Student: A tyrosine sits midway along a strand at this target's binding site. What are we fitting against it?

Tutor: A 67-residue minibinder. The target is a Methyltransf_FA domain-containing protein from Nyssorhynchus, possibly just one domain of it. Every structure and binding effect here is a computational prediction, with no experiment behind it.

Student: Here is the target: MSRENDGHAITTVGAAISGCKQNYRLADYNGQLDYVSTNTLHNVIQSGRSRVFKIGIVGTNDGIFRYGETRYPYGRDVIEIVISGWANTQSAGRRQHRTLRNEYSNLQLTAVPTQGLLSPFYPIIILLEVSTTGLVRITKAGDKEPFLEFIDERRIPANYIGFTKHNDNDVIYFYDCPL

And the starting binder: MSEETVKRIAKGMKKYLMKKYNIKDEDDVKVLDAAQDPDGFWVLANVIIDGELLEVFVFISYEDLKQ

The predicted pose of the binder on its target:
Amino acid sequence: MSRENDGHAITTVGAAISGCKQNYRLADYNGQLDYVSTNTLHNVIQSGRSRVFKIGIVGTNDGIFRYGETRYPYGRDVIEIVISGWANTQSAGRRQHRTLRNEYSNLQLTAVPTQGLLSPFYPIIILLEVSTTGLVRITKAGDKEPFLEFIDERRIPANYIGFTKHNDNDVIYFYDCPL
Amino acid sequence: MSEETVKRIAKGMKKYLMKKYNIKDEDDVKVLDAAQDPDGFWVLANVIIDGELLEVFVFISYEDLKQ
Repeated sequence: MSRENDGHAITTVGAAISGCKQNYRLADYNGQLDYVSTNTLHNVIQSGRSRVFKIGIVGTNDGIFRYGETRYPYGRDVIEIVISGWANTQSAGRRQHRTLRNEYSNLQLTAVPTQGLLSPFYPIIILLEVSTTGLVRITKAGDKEPFLEFIDERRIPANYIGFTKHNDNDVIYFYDCPL
Repeated sequence: MSEETVKRIAKGMKKYLMKKYNIKDEDDVKVLDAAQDPDGFWVLANVIIDGELLEVFVFISYEDLKQ
């Protein structure tokens, strides 16, 4: 059960993702993502000027998702978050413009080392905070400080979120997780 | 394809990208790769816009290359 004598609470994998939705089919990185409306989610917290989302990721690398203002943001800007891409070594925040014909432009807003952050054996839980000021923060659950933080000057709202995979990597997302 | 034709196509791609992104300095556009399609080229390039480096992937039709 618990090993409270050593100062740590042991949490099972099932407890970490309890109550989350799971995305079972993912479009490829350059495909058309199936964006879901964040207004239909039950577990989004309003914190001041920010909305906070709890997301779980299981995979060897490349936890990639995008958010934007509309459900079909092809021809519009989106924010792309890469959690421990580059073979599980680096995370990034990007602003992209993508079309239905697979044209794109990609501006990297920040990148930080995240050596070994993701795991194929258990979910890594993150908190995504998107502020109306354009501040975006991503914190590993349980940590006090974000590991990824940047300003989106376009102030793109997270009204819709889409998850993707890169190449043949297997990745599983849990979203709308209880906070 | 002749060396002269390749140079003309590459110049047309750069000219197109400069026009599309309102770029005045040709050193701010670098074509990285291109793949031919029946109707034109898929072009991967780096561009500098307002001091920011963007990677772009765009389709340039044969008609647009003639402009």

How do they meet?

Tutor: That tyrosine is the target's Y104. The binder's third strand runs alongside it, with backbone hydrogen bonds from binder E55 to target N106 and from binder F57 to target Y104. Each round changes the binder, starting from the best design so far, the baseline.

Student: Round one makes L53W, E55V and F57I, all in the third strand. What happens?

Tutor: The modelled interface deteriorates sharply, with no reliable placement of the binder. E55 and F57 both lay against target Y104, and E55 hydrogen-bonded to it, while L53 only grazed the target. Losing a polar group and a flat ring beside Y104 may be the trouble. The starting design remains the baseline.

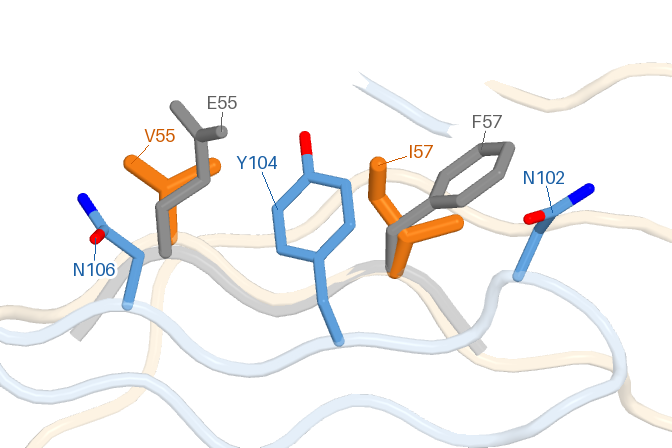
F57I and E55V laid onto the earlier pose near target N102, Y104 and N106, with old side chains gray, new ones orange and target residues blue. Throughout, dashed lines are the polar contacts of just the one model drawn; some don't hold up in repeat predictions, and the text doesn't count them.

Student: What about F57Y with F59L?

Tutor: Predicted binding is improved, and both are carried forward. Y57 keeps the backbone bond and side-chain contact with target Y104 and also reaches N30, in a target loop, whose amide may suit the added hydroxyl. L59 keeps a backbone hydrogen bond to target E103, although positions 59 and 42 both stop resting against target R101.

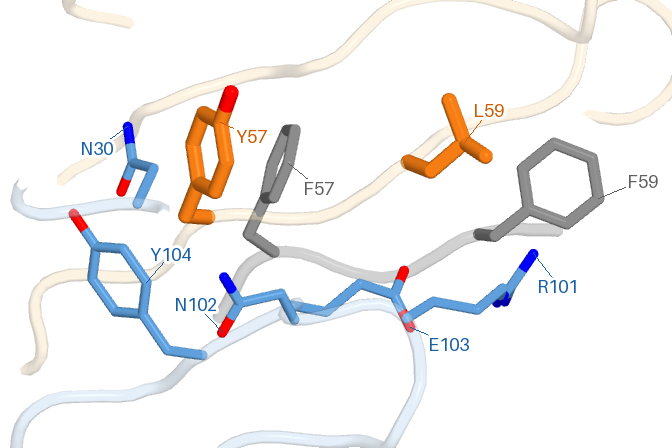
F57Y and F59L with target N30 and R101 through Y104.

Student: Next come L53V, E55M and L59M.

Tutor: These are predicted to diminish binding greatly, leaving no dependable pose, so the baseline stands. In it, E55 forms a salt bridge with target R94 and hydrogen bonds to Y104 and N106. Uncharged methionine cannot replace that network, a plausible cause. L53 and L59 had bonded through their backbones, to target Q108 and E103.

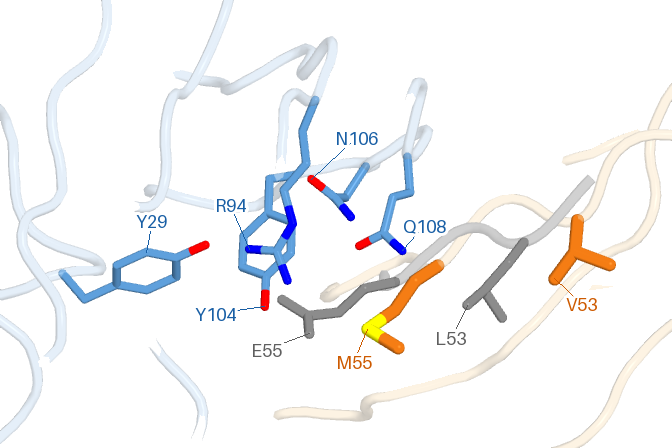
E55M and L53V with target Y29, R94, Y104, N106 and Q108.

Student: And E52K, E55R, Y57L and L59A?

Tutor: Predicted binding is severely reduced, and the set is dropped. The binder has no trustworthy position, so I can only infer why. Arginine at 55 would put a positive charge beside target R94, and leucine at 57 removes the ring that met target N30 and Y104.

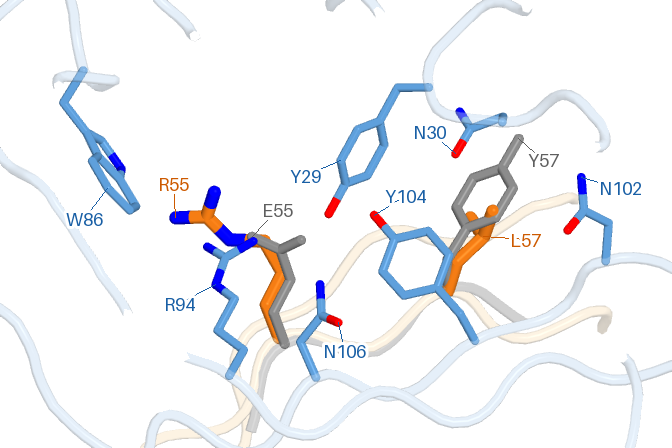
E55R and Y57L laid onto the earlier pose, with target residues including N30, R94, Y104 and N106.

Student: Round five pairs W42F and L44F, in the second strand, with E52D.

Tutor: The modelled interface deteriorates, and the baseline is retained. W42 rested against target N102 and E103, whereas the smaller phenylalanine only brushes R101 and E103. Position 44 still skims target Y104, and D52 still meets target L107. Binder L59 gains contact with E103, but E55 loses its hold on Y104. Either loss could contribute.

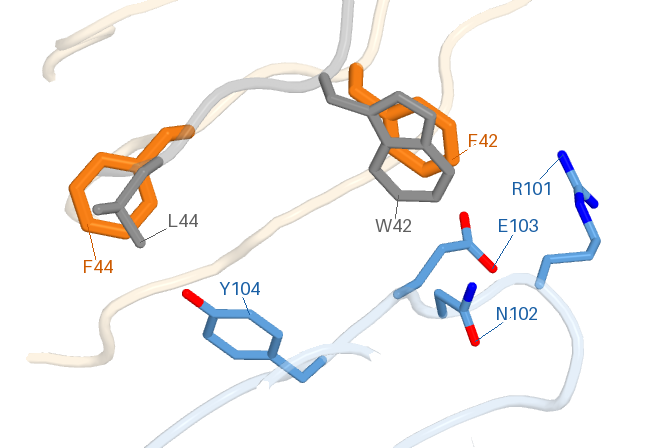
W42F and L44F with target R101 through Y104.

Student: What do I9H, N22G and I49V do?

Tutor: Together they are predicted to boost binding, and they enter the baseline. They sit in the first helix, a loop and the second strand, and none touches the target steadily before or after. The contacts don't explain this gain.

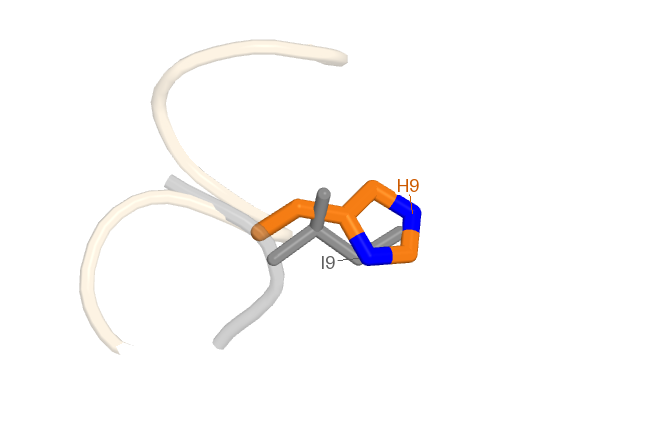
I9H, with no target residue close enough to draw.

Student: Now L54I, V56T and Y57N, along the third strand.

Tutor: Predicted binding is reduced, so none is kept. I54 adds target S105 to its contact with L107. T56 trades contact with S105 for a hydrogen bond to the target's Y104 backbone. N57 stays against Y104 and bonds to the target's N102 backbone, but leaves N30, while E55 loses a hydrogen bond to target N106. The new polar bonds apparently don't repay what is lost.

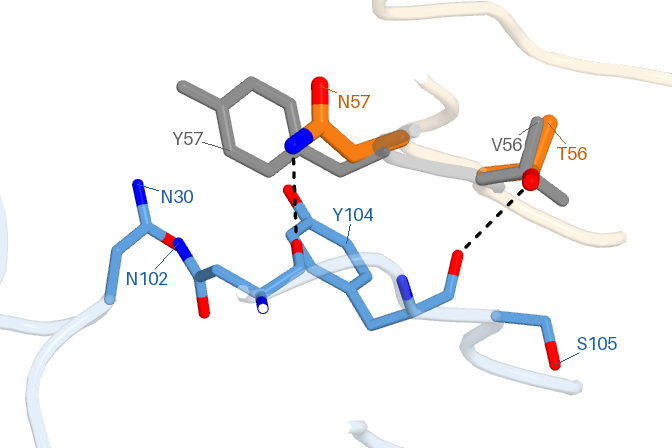
Y57N and V56T with target N30, N102, Y104 and S105.

Student: How do L54A, E55A and L59K fare?

Tutor: The modelled interface deteriorates badly, with no credible pose, and the baseline holds. Alanine would strip away both L54's hydrophobic contact with target L107 and E55's acidic group near target R94. Lysine at 59 might also sit poorly near target R101.

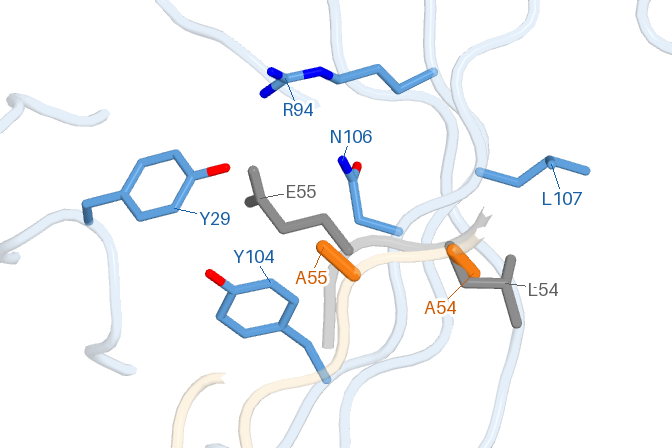
E55A and L54A with target Y29, R94, Y104, N106 and L107.

Student: Round nine combines V31P, W42R, E52I and D64E.

Tutor: The modelled interface improves, and all four are adopted. Where W42 leaned on target E103, R42 hydrogen-bonds to the backbone of target R101 and N102. Arginine's long reach and hydrogen-bond donors suit backbone carbonyls, so it is the likeliest contributor, though it isn't isolated. I52 hardly meets target L107, and positions 31 and 64 have no steady target contact. The gain comes despite E55 losing its contacts with Y104.

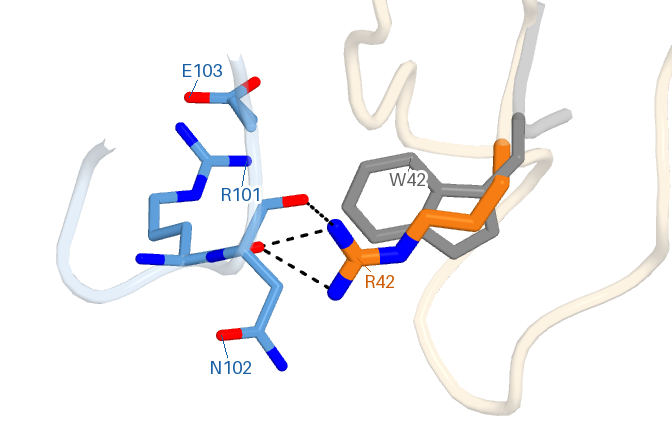
W42R with target R101, N102 and E103.

Student: What follows from M13F, P38E, Y57F and L59F?

Tutor: This combination is predicted to diminish binding and is set aside. F57 still meets target N30 and Y104, F59 keeps the backbone bond to target E103, and E55 even regains its hydrogen bond to Y104. Positions 13 and 38 make no lasting target contact. The contacts leave the decline unexplained.

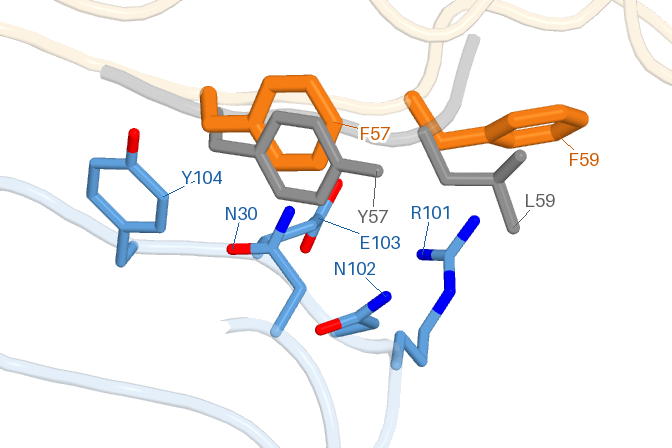
Y57F and L59F with target N30 and R101 through Y104.

Student: And L54V, V58Q and L59F?

Tutor: Predicted binding is greatly reduced, leaving the baseline as it was. The shorter V54 only grazes target S105, N106 and L107, where leucine sat firmly against L107. Q58 remains peripheral, and F59 keeps its backbone bond. E55 gains contact with target Y104, but Y57 slips off target N30. Looser packing at these two spots may account for the drop.

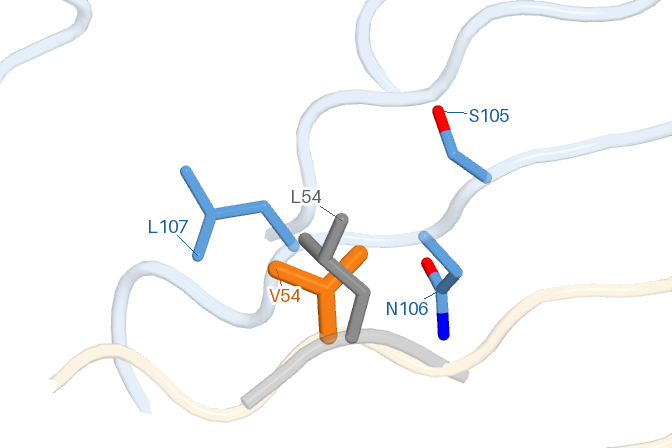
L54V with target S105, N106 and L107.

Student: Round twelve brings Y57V, V58A and L59F.

Tutor: The modelled interface deteriorates markedly, and these are discarded. V57 preserves the backbone bond and contact with target Y104 but falls short of N30. A58, like valine, scarcely meets target E103, while F59 adds contact with R101 and E103. That suggests bulk at 59 cannot make up for a short residue at 57.

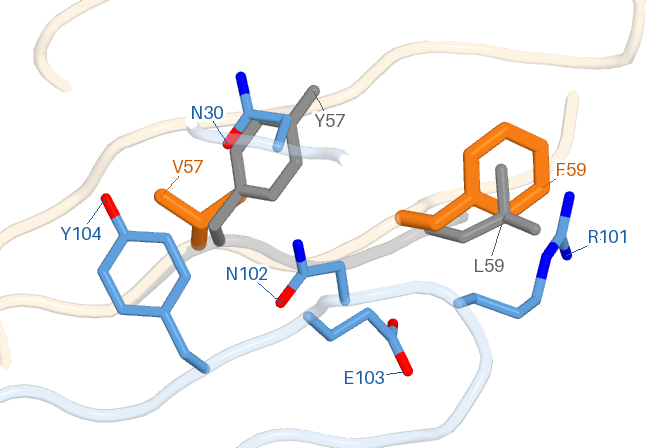
Y57V and L59F with target N30 and R101 through Y104.

Student: What about R42Q, L44M and Y57N?

Tutor: They are predicted to diminish binding substantially, so the baseline stays. Q42 merely brushes target N102, without arginine's backbone bonds. N57 holds target Y104 but gives up N30, and position 44 remains marginal. Both new amides can form hydrogen bonds, but they seem too short to reach the old partners.

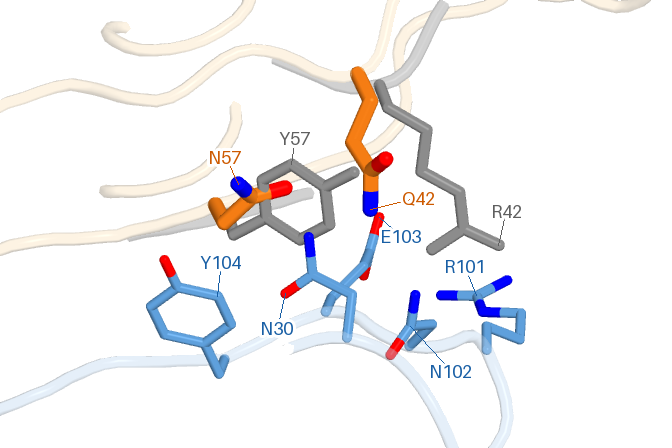
Y57N and R42Q with target N30 and R101 through Y104.

Student: Then M13F, A35S and V58N?

Tutor: Predicted binding is improved, and this becomes the baseline. Positions 13 and 35, in the first helix and first strand, have no steady target contact, and N58 skims target E103 as valine did. Their own contacts offer no explanation, although Y57 now hydrogen-bonds to target N30. M13F also appeared in round ten's losing set, which shows how little a group's outcome says about one member.

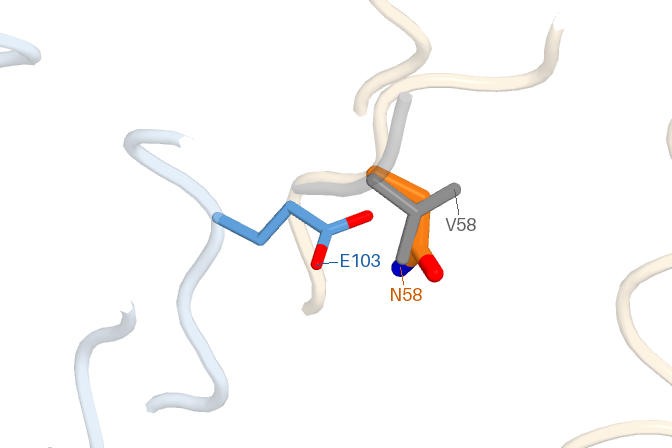
V58N with target E103.

Student: Round fifteen makes E55D, N58S and L59P.

Tutor: The modelled interface deteriorates drastically, with no convincing pose, and nothing is carried forward. E55 and L59 were bonding through their backbones to target N106 and E103. Proline lacks a backbone NH and tends to disrupt strands, and aspartate favors strands less than glutamate does, so the pairing itself may be disturbed.

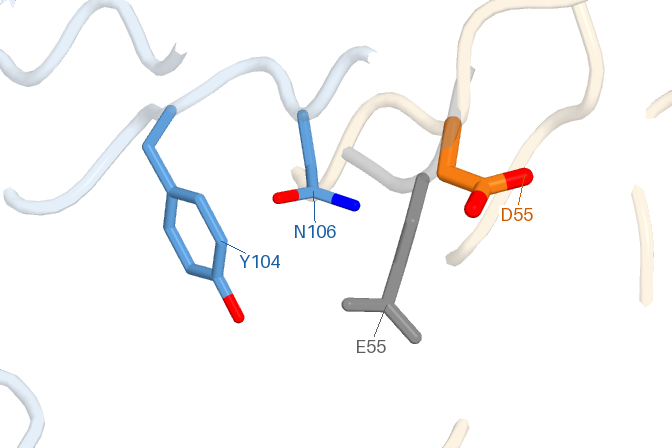
E55D with target Y104 and N106.

Student: How about R42W, Y57L, N58E and L59F?

Tutor: Predicted binding is heavily reduced, the binder's position becomes uncertain, and the baseline is kept. Tryptophan probably cannot reproduce R42's bonds to the target's R101 and N102 backbone, and leucine has no hydroxyl for target N30. E58 might also repel target E103.

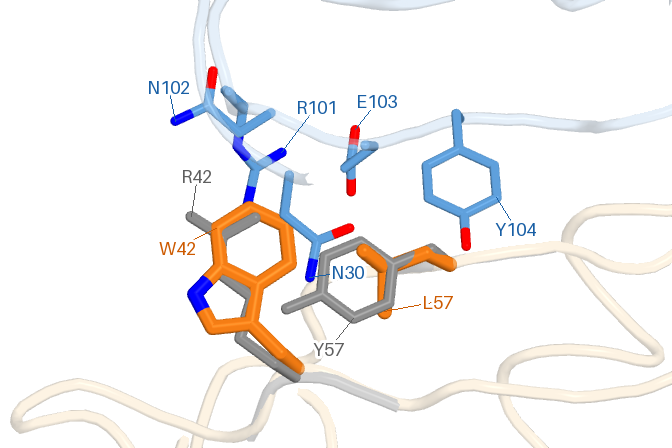
Y57L and R42W laid onto the earlier pose, with target N30 and R101 through Y104.

Student: And R42F with L59I?

Tutor: The pair is predicted to diminish binding sharply and is not adopted. F42 has no steady contact with the target, and Y57 loses its hydrogen bond to target N30. I59 keeps the backbone bond to target E103 and adds side-chain contact there, which apparently cannot offset the missing hydrogen bonds.

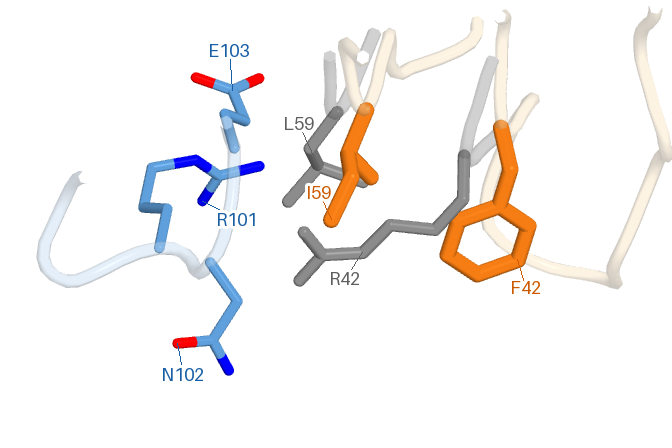
L59I and R42F with target R101, N102 and E103.

Student: Round eighteen has R42N, L53Y, L54H and L59I.

Tutor: The modelled interface deteriorates greatly, so the baseline is unchanged. N42 loses steady contact with the target, and Y57 parts from target N30. H54 still meets target L107, which Y53 only grazes. I59 gains a backbone bond to target R101 and contact with E103, yet the losses at 42 and 57 again seem to matter more.

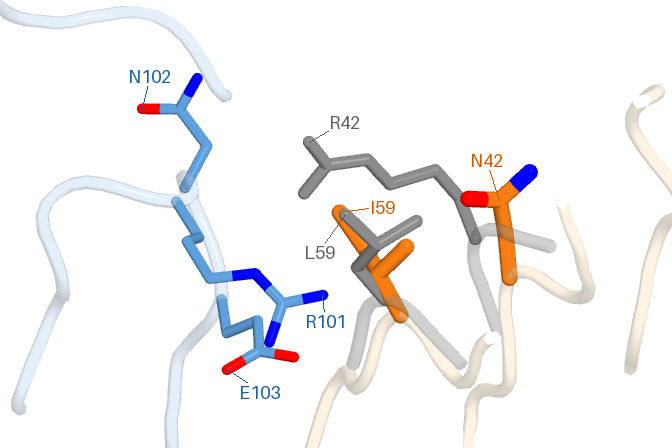
L59I and R42N with target R101, N102 and E103.

Student: Which design comes out best overall?

Tutor: The one from round fourteen, which carries the changes of rounds two, six, nine and fourteen. Its predicted binding is greatly improved over the start, and its modelled interface is confident.

Its sequence is: MSEETVKRHAKGFKKYLMKKYGIKDEDDVKPLDASQDPDGFRVLANVIVDGILLEVYNLISYEELKQ

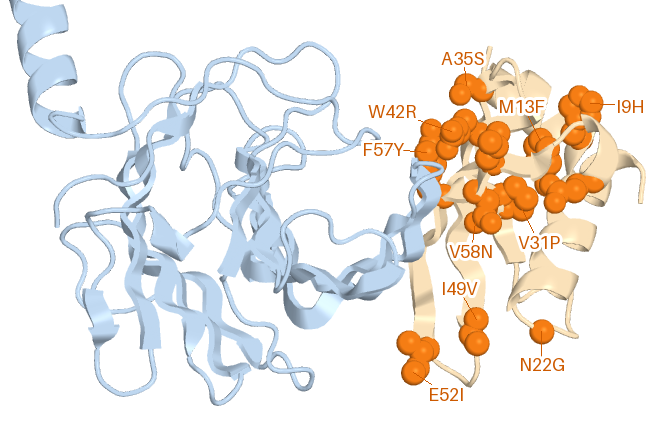
The final complex, with the target pale blue, the binder pale orange and side chains that differ from the start as orange spheres.

Student: So what does this target want from a binder?

Tutor: The predictions favor a strand paired with the target's own, through backbone bonds from binder 55 to N106, 57 to Y104 and 59 to E103. At 57 they favor tyrosine, which lies against target Y104 and hydrogen-bonds to N30. At 42 they favor arginine, reaching the target's R101 and N102 backbone. Hydrophobic L54 and V56 cover target L107 and S105, and binder K20, in the first helix, forms a salt bridge with target E103.

The predictions also favor leucine at 59 and glutamate at 55. Every variant replacing E55 lacks a reliable pose, although its final contact is through the backbone, so its charge may not be the whole reason. They disfavor proline in the pairing strand, shortened side chains at 54 or 57, and giving up R42. Because the changes always come in groups, each of these preferences is an inference.